# Designing a minibinder for an AraC family ligand binding domain

The target is an AraC family ligand binding domain-containing protein from Mitsuokella jalaludinii. The site combines strands, helices and loops, with a largely hydrophobic surface and some charged side chains.

Target sequence: MAIEEPGVLWRDGVYFYAASNFAKQHLFYPMWGATYELDSPYRIRRDYMDAYMIQYVARGALHFKLRGHHFVAKEGELVLLACREKNDYWSEGTARVKWFHFNGREVGPLLERIYETNGSGHMSTFFGARVEPLIDDILQGLMQ

Starting binder, 69 residues in three helices: MKKKERIAKIESRSFVISVLLAVFAIPEDDEELKKIVKKSLKLVKKYFKEKGVELKLMKKTKKIIEKLK

This is the structural model for those sequences.
């Protein structure tokens, strides 16, 4: 079936999960996610969604504009962002990304603490590549 | 896979998400981080006990989690 989302060359997903009431009240829970292969027209501009998101760059680069700051996440890097705020991101040429949306009552305060410590939601260097299996585990759970 | 097992498998990823957030968060000797991870693990274990299903994580995930404890 043809992919209708501009700039998405190939995808595995999107896989969706409707969390239980228990999960919504007490857990960090995944909502949906996918692996995407991207090209240059891919761009997301979002003002609000009741969710948080992790983007992992498996190949190439993804640009972000969050809280008035522009940065580039490269291969092996992660980005944590709040979809509850204006968020804007786009591919730099061809890229492969793994991403999921999630939520939880405590995510907001934790995200603010992370941003205070790191200066942003951008986790650069090999640290992100070390945790790629965790992202794969989450996506595999959503897929089945 | 039975519907209950699929729900438990997917929601067990709550613990995996908690570990990911911990990796983003404050240095390893941070008591706030330890509290968040412990709370999430406790709730996931309680949830699985109530559903009567075994927690199943990928081998690579288990290794990463062991290193964080």
């Amino acid at each position: 079936m043809a992919i209708e989302e501009p700039g998405v060359l190939w995808r595995d997903g999107v896989y969706f999960y409707a969390a239980s009431n228990f999960a919504k009240q007490h857990l960090f829970y995944p909502m949906w996610g996918a692996t995407y292969e991207l090209d240059s027209p891919y761009r997301i501009r979002r003002d609000y969604m009741d969710a948080y998101m992790i983007q992992y760059v498996a190949r190439g680069a993804l640009h972000f504009k969050l809280r008035g700051h522009h940065f580039v996440a490269k291969e092996g890097e992660l980005v944590l962002l709040a979809c509850r705020e204006k968020n804007d991101y786009w591919s730099e040429g061809t890229a492969r990304v793994k991403w999921f949306h999630f939520n939880g009552r405590e995510v907001g305060p934790l995200l603010e603490r992370i941003y205070e410590t790191n200066g942003s939601g951008h986790m650069s260097t090999f640290f992100g590549a070390r945790v790629e299996p965790l992202i794969d585990d989450i996506l595999q759970g959503l897929m089945q | 896979m039975k519907k209950k097992e699929r729900i438990a498998k997917i929601e067990s990823r709550s613990f995996v998400i908690s570990v990911l957030l911990a990796v983003f968060a404050i240095p390893e000797d941070d008591e706030e981080l330890k509290k968040i991870v412990k709370k999430s693990l406790k709730l996931v274990k309680k949830y699985f006990k109530e559903k009567g299903v075994e927690l199943k994580l990928m081998k690579k995930t288990k290794k990463i989690i062991e290193k964080l404890k």

Structures and outcomes here are all computed, with no assay behind them. Each round mutates the binder and is compared with the baseline, the best design so far.

## Round 1: S14L

According to the prediction, S14L makes the binder worse at holding the target. In the first helix, S14 touches target L27 and hydrogen-bonds to the backbone of target F28. Leucine cannot make that side-chain bond, which may matter, but the variant has no reliable pose to inspect. The baseline stays.

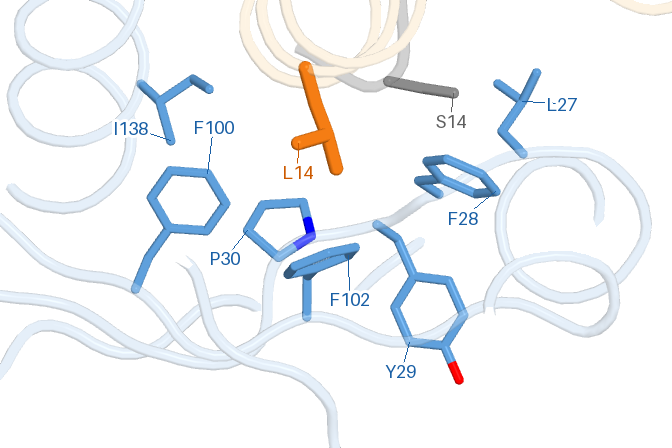
S14L near target L27 and F28, with the old side chain gray, the new one orange and target residues blue. Dashes in these pictures mark polar contacts in a single prediction; the text goes by what most predictions agree on, which may be fewer bonds.

## Round 2: R13V, I17H

Evaluating R13V with I17H suggests poorer binding, and both are dropped. Binder R13 forms a salt bridge with target D137, while I17 sits among target F28, P30, F100 and F102. Removing the charge or burying a polar ring could each hurt; the new placement is too uncertain to tell.

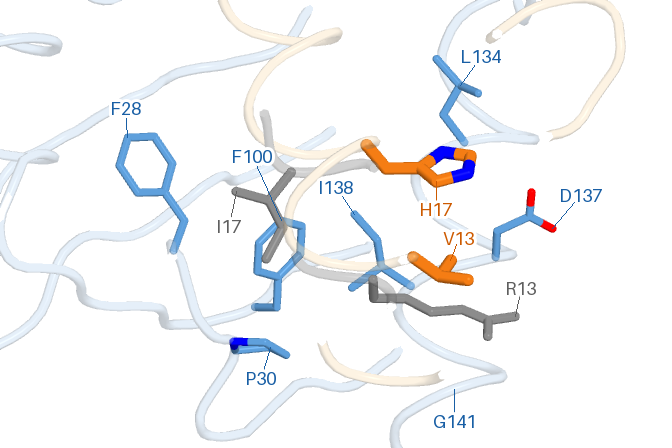
R13V and I17H among target F28, F100 and D137.

## Round 3: E11Y, S14L, I26N

Predicted affinity following E11Y, S14L and I26N increases greatly, giving a new baseline. The pose shifts. Binder Y11 keeps a hydrogen bond to target Y17, gives up those to S20, and adds packing against L27, Y29 and P30. Binder L14 now occupies the hydrophobic patch of target F28, Y29, P30, F100 and F102, previously covered by binder I17. Loop position 26 only grazes the target, before and after. Since S14L alone fares worse, its value appears to depend on the accompanying mutations.

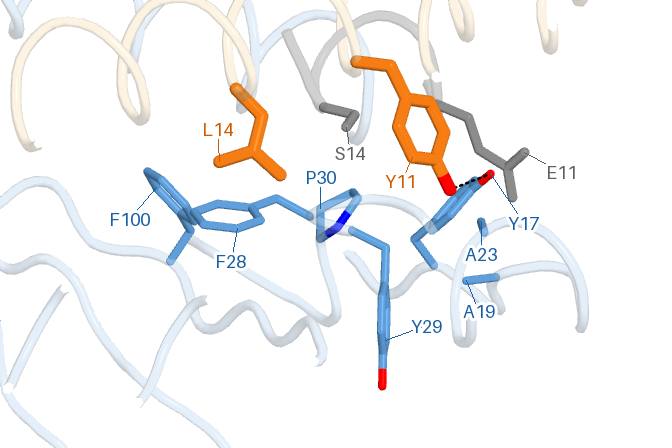
E11Y and S14L beside target Y17, F28, Y29 and P30.

## Round 4: R13F, L20T, F24L

The computed verdict on R13F, L20T and F24L is a large setback, so none is kept. No trustworthy pose emerges. The mutations remove the charge facing target D137 and shrink two side chains that cover target F127, with binder F24 also reaching I114 and M123. Any could contribute.

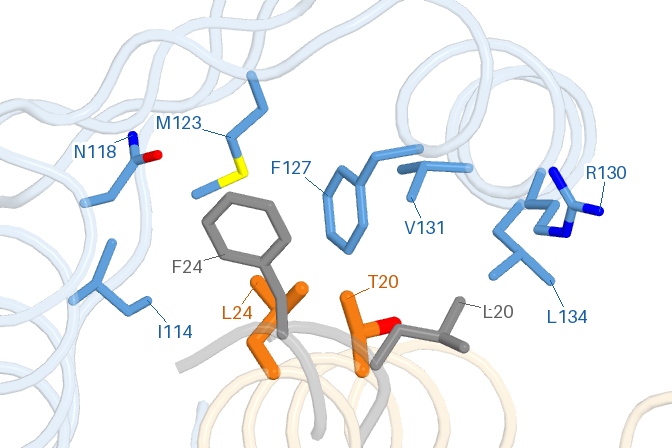
L20T and F24L, overlaid on the baseline pose, near target I114, M123 and F127.

## Round 5: R13K, L14D, S18E

In the prediction, R13K, L14D and S18E leave the binder far worse at holding the target, and they are discarded. Lysine preserves the charge at 13, but the other two put carboxylates where L14 and S18 touch target F28. The pose is unresolved; burying charge against aromatic rings is a plausible cause.

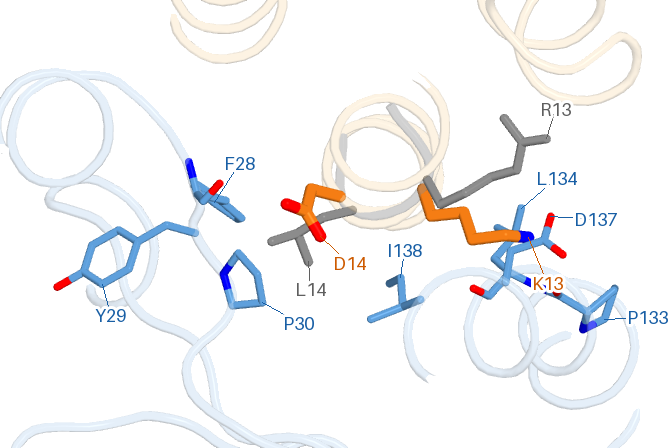
R13K and L14D, overlaid on the baseline pose, near target F28 and D137.

## Round 6: N26Y, D29N

Modelling N26Y with D29N suggests better binding, and both enter the baseline. In the binder's loop, N26 barely reaches target R113, whereas Y26 rests against it, a pairing that suits an aromatic ring and an arginine. Position 29 makes no lasting contact either way, though its lost charge could matter. An unfavorable approach of binder K60 to target R130 also disappears.

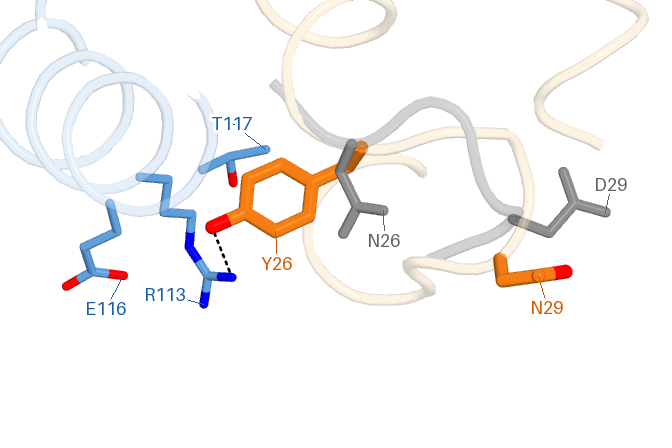
N26Y and D29N with target R113, E116 and T117.

## Round 7: Y11E, Y26I

With Y11E and Y26I, predicted affinity falls sharply, and the baseline stands. These reversions remove the rings lying against target Y17 and R113, and no dependable pose remains. As in round 1, binder L14 is paired with E11 and I26.

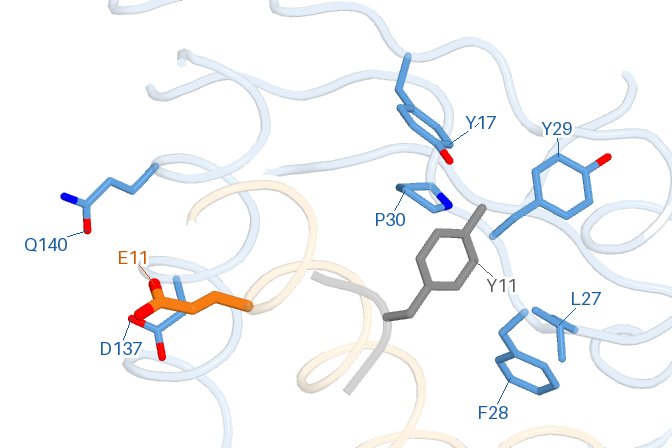
Y11E, overlaid on the baseline pose, near target Y17, L27 and P30.

## Round 8: F24M

F24M comes out as a predicted improvement and is carried forward. Near the end of the first helix, methionine retains phenylalanine's contacts with target I114, N118, M123 and F127, and its backbone gains a hydrogen bond to target T117. A flexible hydrophobic chain may let the helix settle more comfortably.

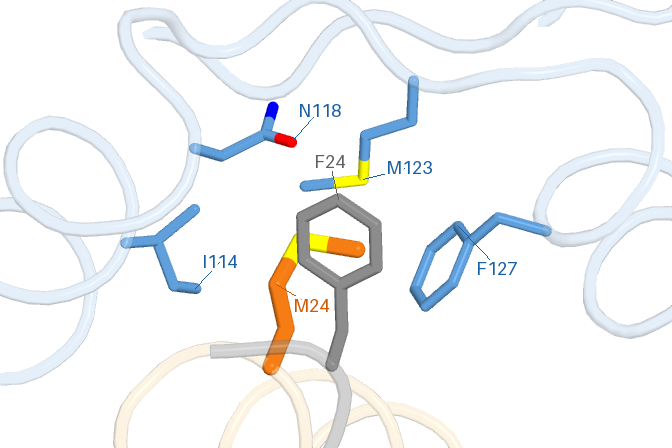
F24M among target I114, N118, M123 and F127.

## Round 9: I17L

I17L is predicted to weaken the binder's hold and is not kept. Isoleucine touches target F100, V131 and L134; leucine keeps only V131. Binder L21 also loses target M123, and a new salt bridge from binder K9 to target D137 does not compensate. The two side chains are the same size, so shape appears to matter.

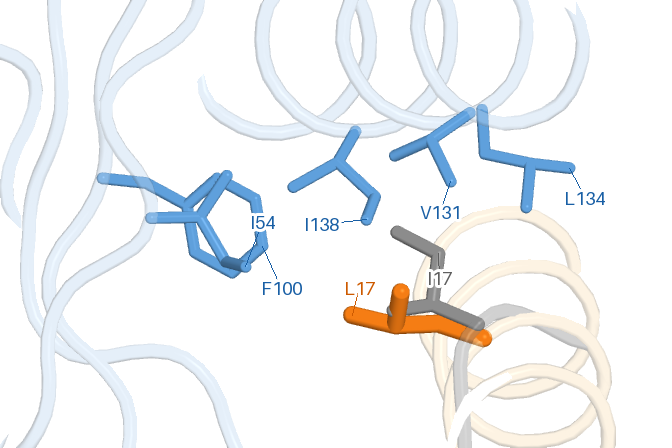
I17L near target F100, V131 and L134.

## Round 10: I10L, R13H

The calculation for I10L with R13H suggests much poorer binding, leaving the baseline unchanged. Binder L10 still meets target P30, I138 and L142 but loses G141, as does binder R6. Histidine at 13 loses target L134 and the D137 salt bridge, probably because it is shorter and mostly uncharged. The two effects cannot be separated.

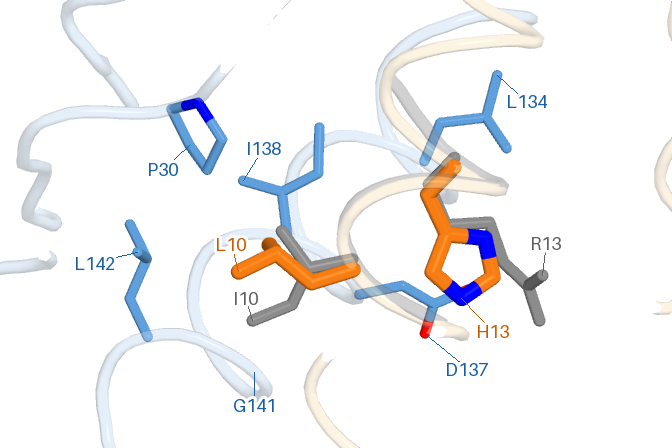
I10L and R13H near target D137, I138 and G141.

## Round 11: L14E, L20P

Computed affinity after L14E and L20P drops steeply, and both are set aside. Glutamate brings charge to the patch around target F28 and F100. Proline replaces a leucine touching target F127 and R130 and may distort the helix. Without a credible pose, both explanations remain inferences.

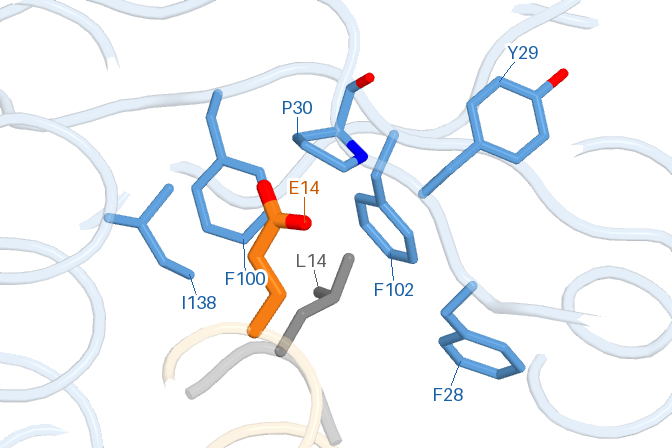
L14E, overlaid on the baseline pose, near target F28, F100 and F102.

## Round 12: Y11E, V16I

For Y11E with V16I, the prediction is a setback, so the baseline holds. Binder E11 still hydrogen-bonds to target Y17 but loses the packing on A23, L27, Y29 and P30. Position 16 touches target L134 with either side chain. Binder I10 trades target I138 for Y17. The contacts point toward position 11, without isolating it.

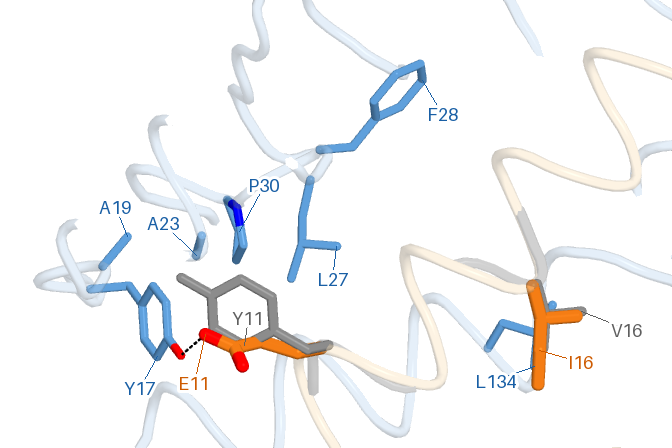
Y11E and V16I with target Y17, L27, P30 and L134.

## Round 13: L21A, A25E

According to the prediction, L21A and A25E greatly loosen the binder's hold; neither is retained. Binder L21 spans target L110, I114, M123 and F127, while alanine reaches only F127, probably leaving a gap. Position 25 moves from target R113 to I114, and the glutamate forms no salt bridge with the arginine.

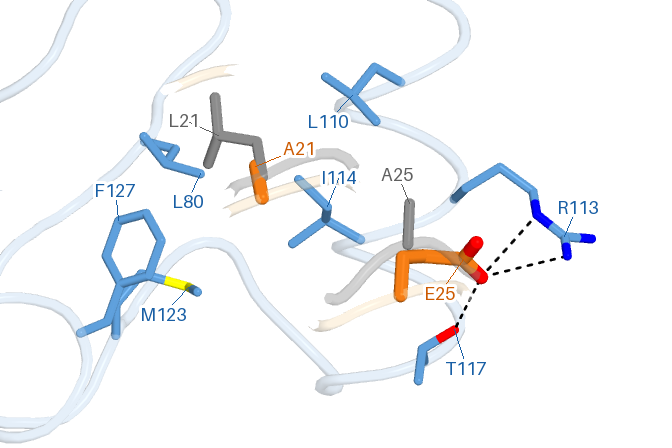
L21A and A25E near target L110, R113, I114 and F127.

## Round 14: I7K, Y11V

Evaluating I7K with Y11V suggests better binding, and this becomes the baseline. Binder K7 keeps isoleucine's packing on target Y17 and adds hydrogen bonds, from its own backbone to Y17 and to the backbone of target A18. Binder V11 only brushes target Y17 and L27, so tyrosine is evidently dispensable in this combination. Binder I10 gains target Y17, and K46 gains target F22. These additions may outweigh the lost contacts.

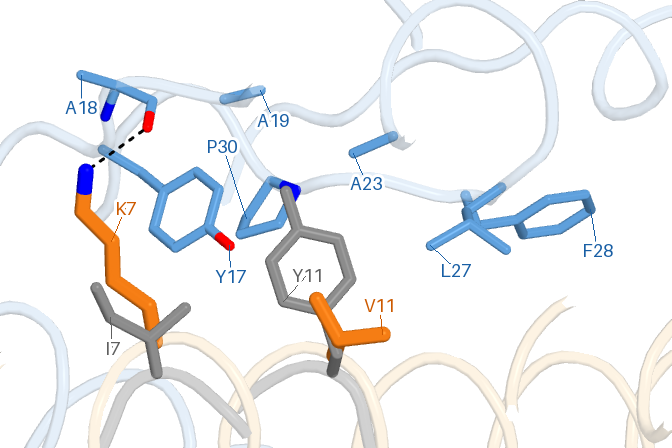
I7K and Y11V near target Y17, A18 and L27.

## Round 15: I10L, V16L, L21A

Predicted affinity following I10L, V16L and L21A decreases greatly, and the baseline stays. The mutations reshape contacts with target I138 and L134 and again shorten the side chain facing target L110 and I114. The pose is uncertain, and I10L and L21A have each featured in an earlier setback.

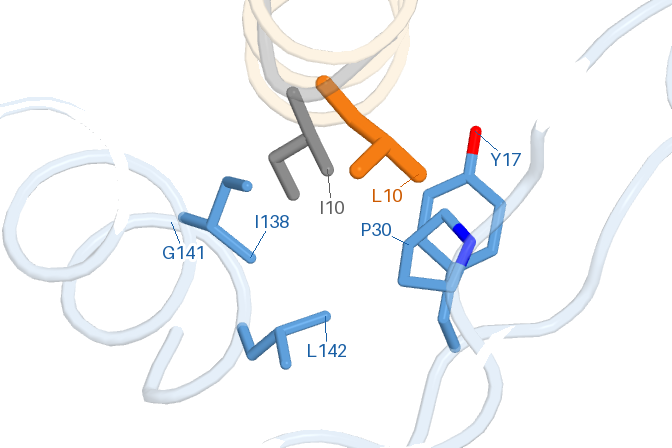
I10L, overlaid on the baseline pose, near target P30, I138 and L142.

## Round 16: K67S

K67S is computed to be a neutral change and is not adopted. This position in the third helix has no persistent target contact as lysine or serine, consistent with the result.

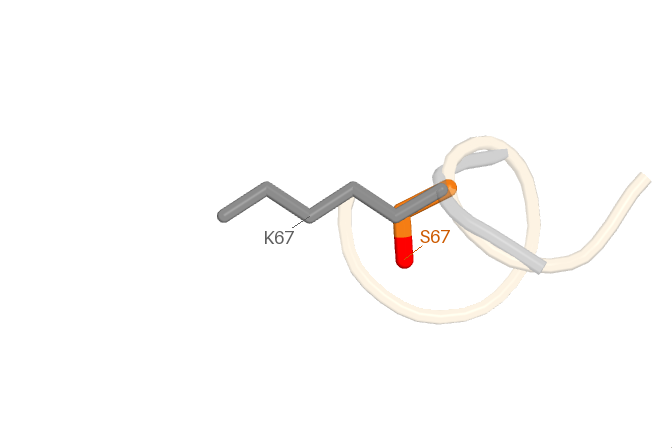
K67S, with no target residue close enough to draw.

## Round 17: I17R, A25Y, K51T

The prediction has I17R, A25Y and K51T holding the target far less well, so all are dropped. Arginine brings charge toward target F100, V131 and L134, and tyrosine may crowd target R113. Binder K51, in the second helix, has no regular contact. No reliable pose is available to distinguish these effects.

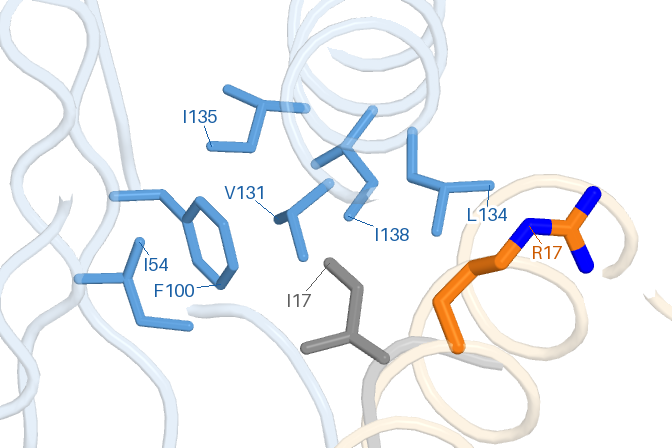
I17R, overlaid on the baseline pose, near target F100, V131 and L134.

## Round 18: L14A, L21A

Modelling L14A with L21A suggests much poorer binding, and the baseline is unchanged. Alanine removes most of the bulk facing both the target's F28 patch and its L110 patch. The binder finds no convincing placement, plausibly because both anchors shrink together.

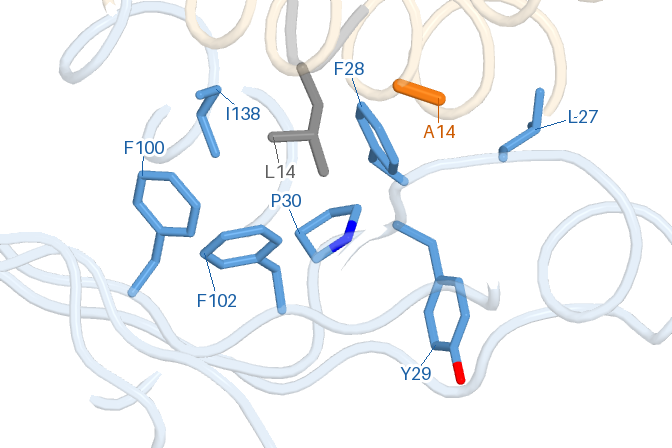
L14A near target F28, P30, F100 and F102.

## What this target wants from a binder

The best design is that of round 14, carrying I7K, E11V, S14L, F24M, I26Y and D29N. Its interface is confidently modelled, and it is predicted to bind far better than the start.

Final binder: MKKKERKAKIVSRLFVISVLLAVMAYPENDEELKKIVKKSLKLVKKYFKEKGVELKLMKKTKKIIEKLK

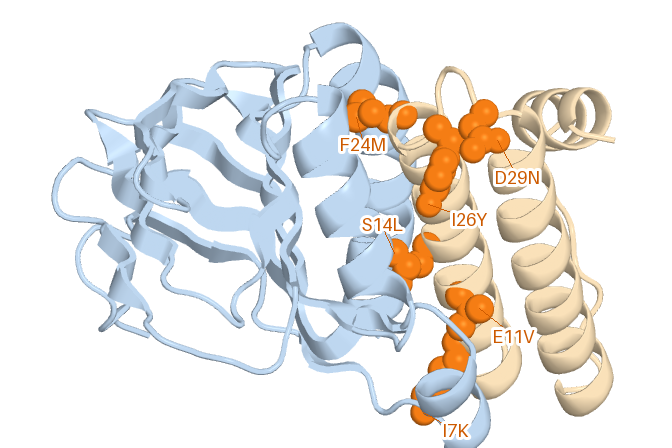
The final complex, with the target pale blue, the binder pale orange and side chains that differ from the start as orange spheres.

The predictions favor one helix presenting a hydrophobic stripe. Binder I10 meets target P30, I138 and L142; L14 covers target F28, F100 and F102; and I17 reaches target F100, V131 and L134. Further along, binder L20, L21 and M24 gather around target F127, with L21 extending to L110 and I114. Single mutations support isoleucine over leucine at 17 and methionine over phenylalanine at 24. Leucine at 14 depends on context: every variant pairing it with E11 loses to its baseline.

At the edges, the favored design has binder R13 bridging to target D137, K7 hydrogen-bonding near target Y17, and a small A25 and aromatic Y26 against target R113. Position 11 accepts tyrosine or valine in the combinations tried.

The predictions argue against charge at 14 or 17, alanine at 21, proline within the helix and replacing R13, although each of these was tried only alongside other mutations.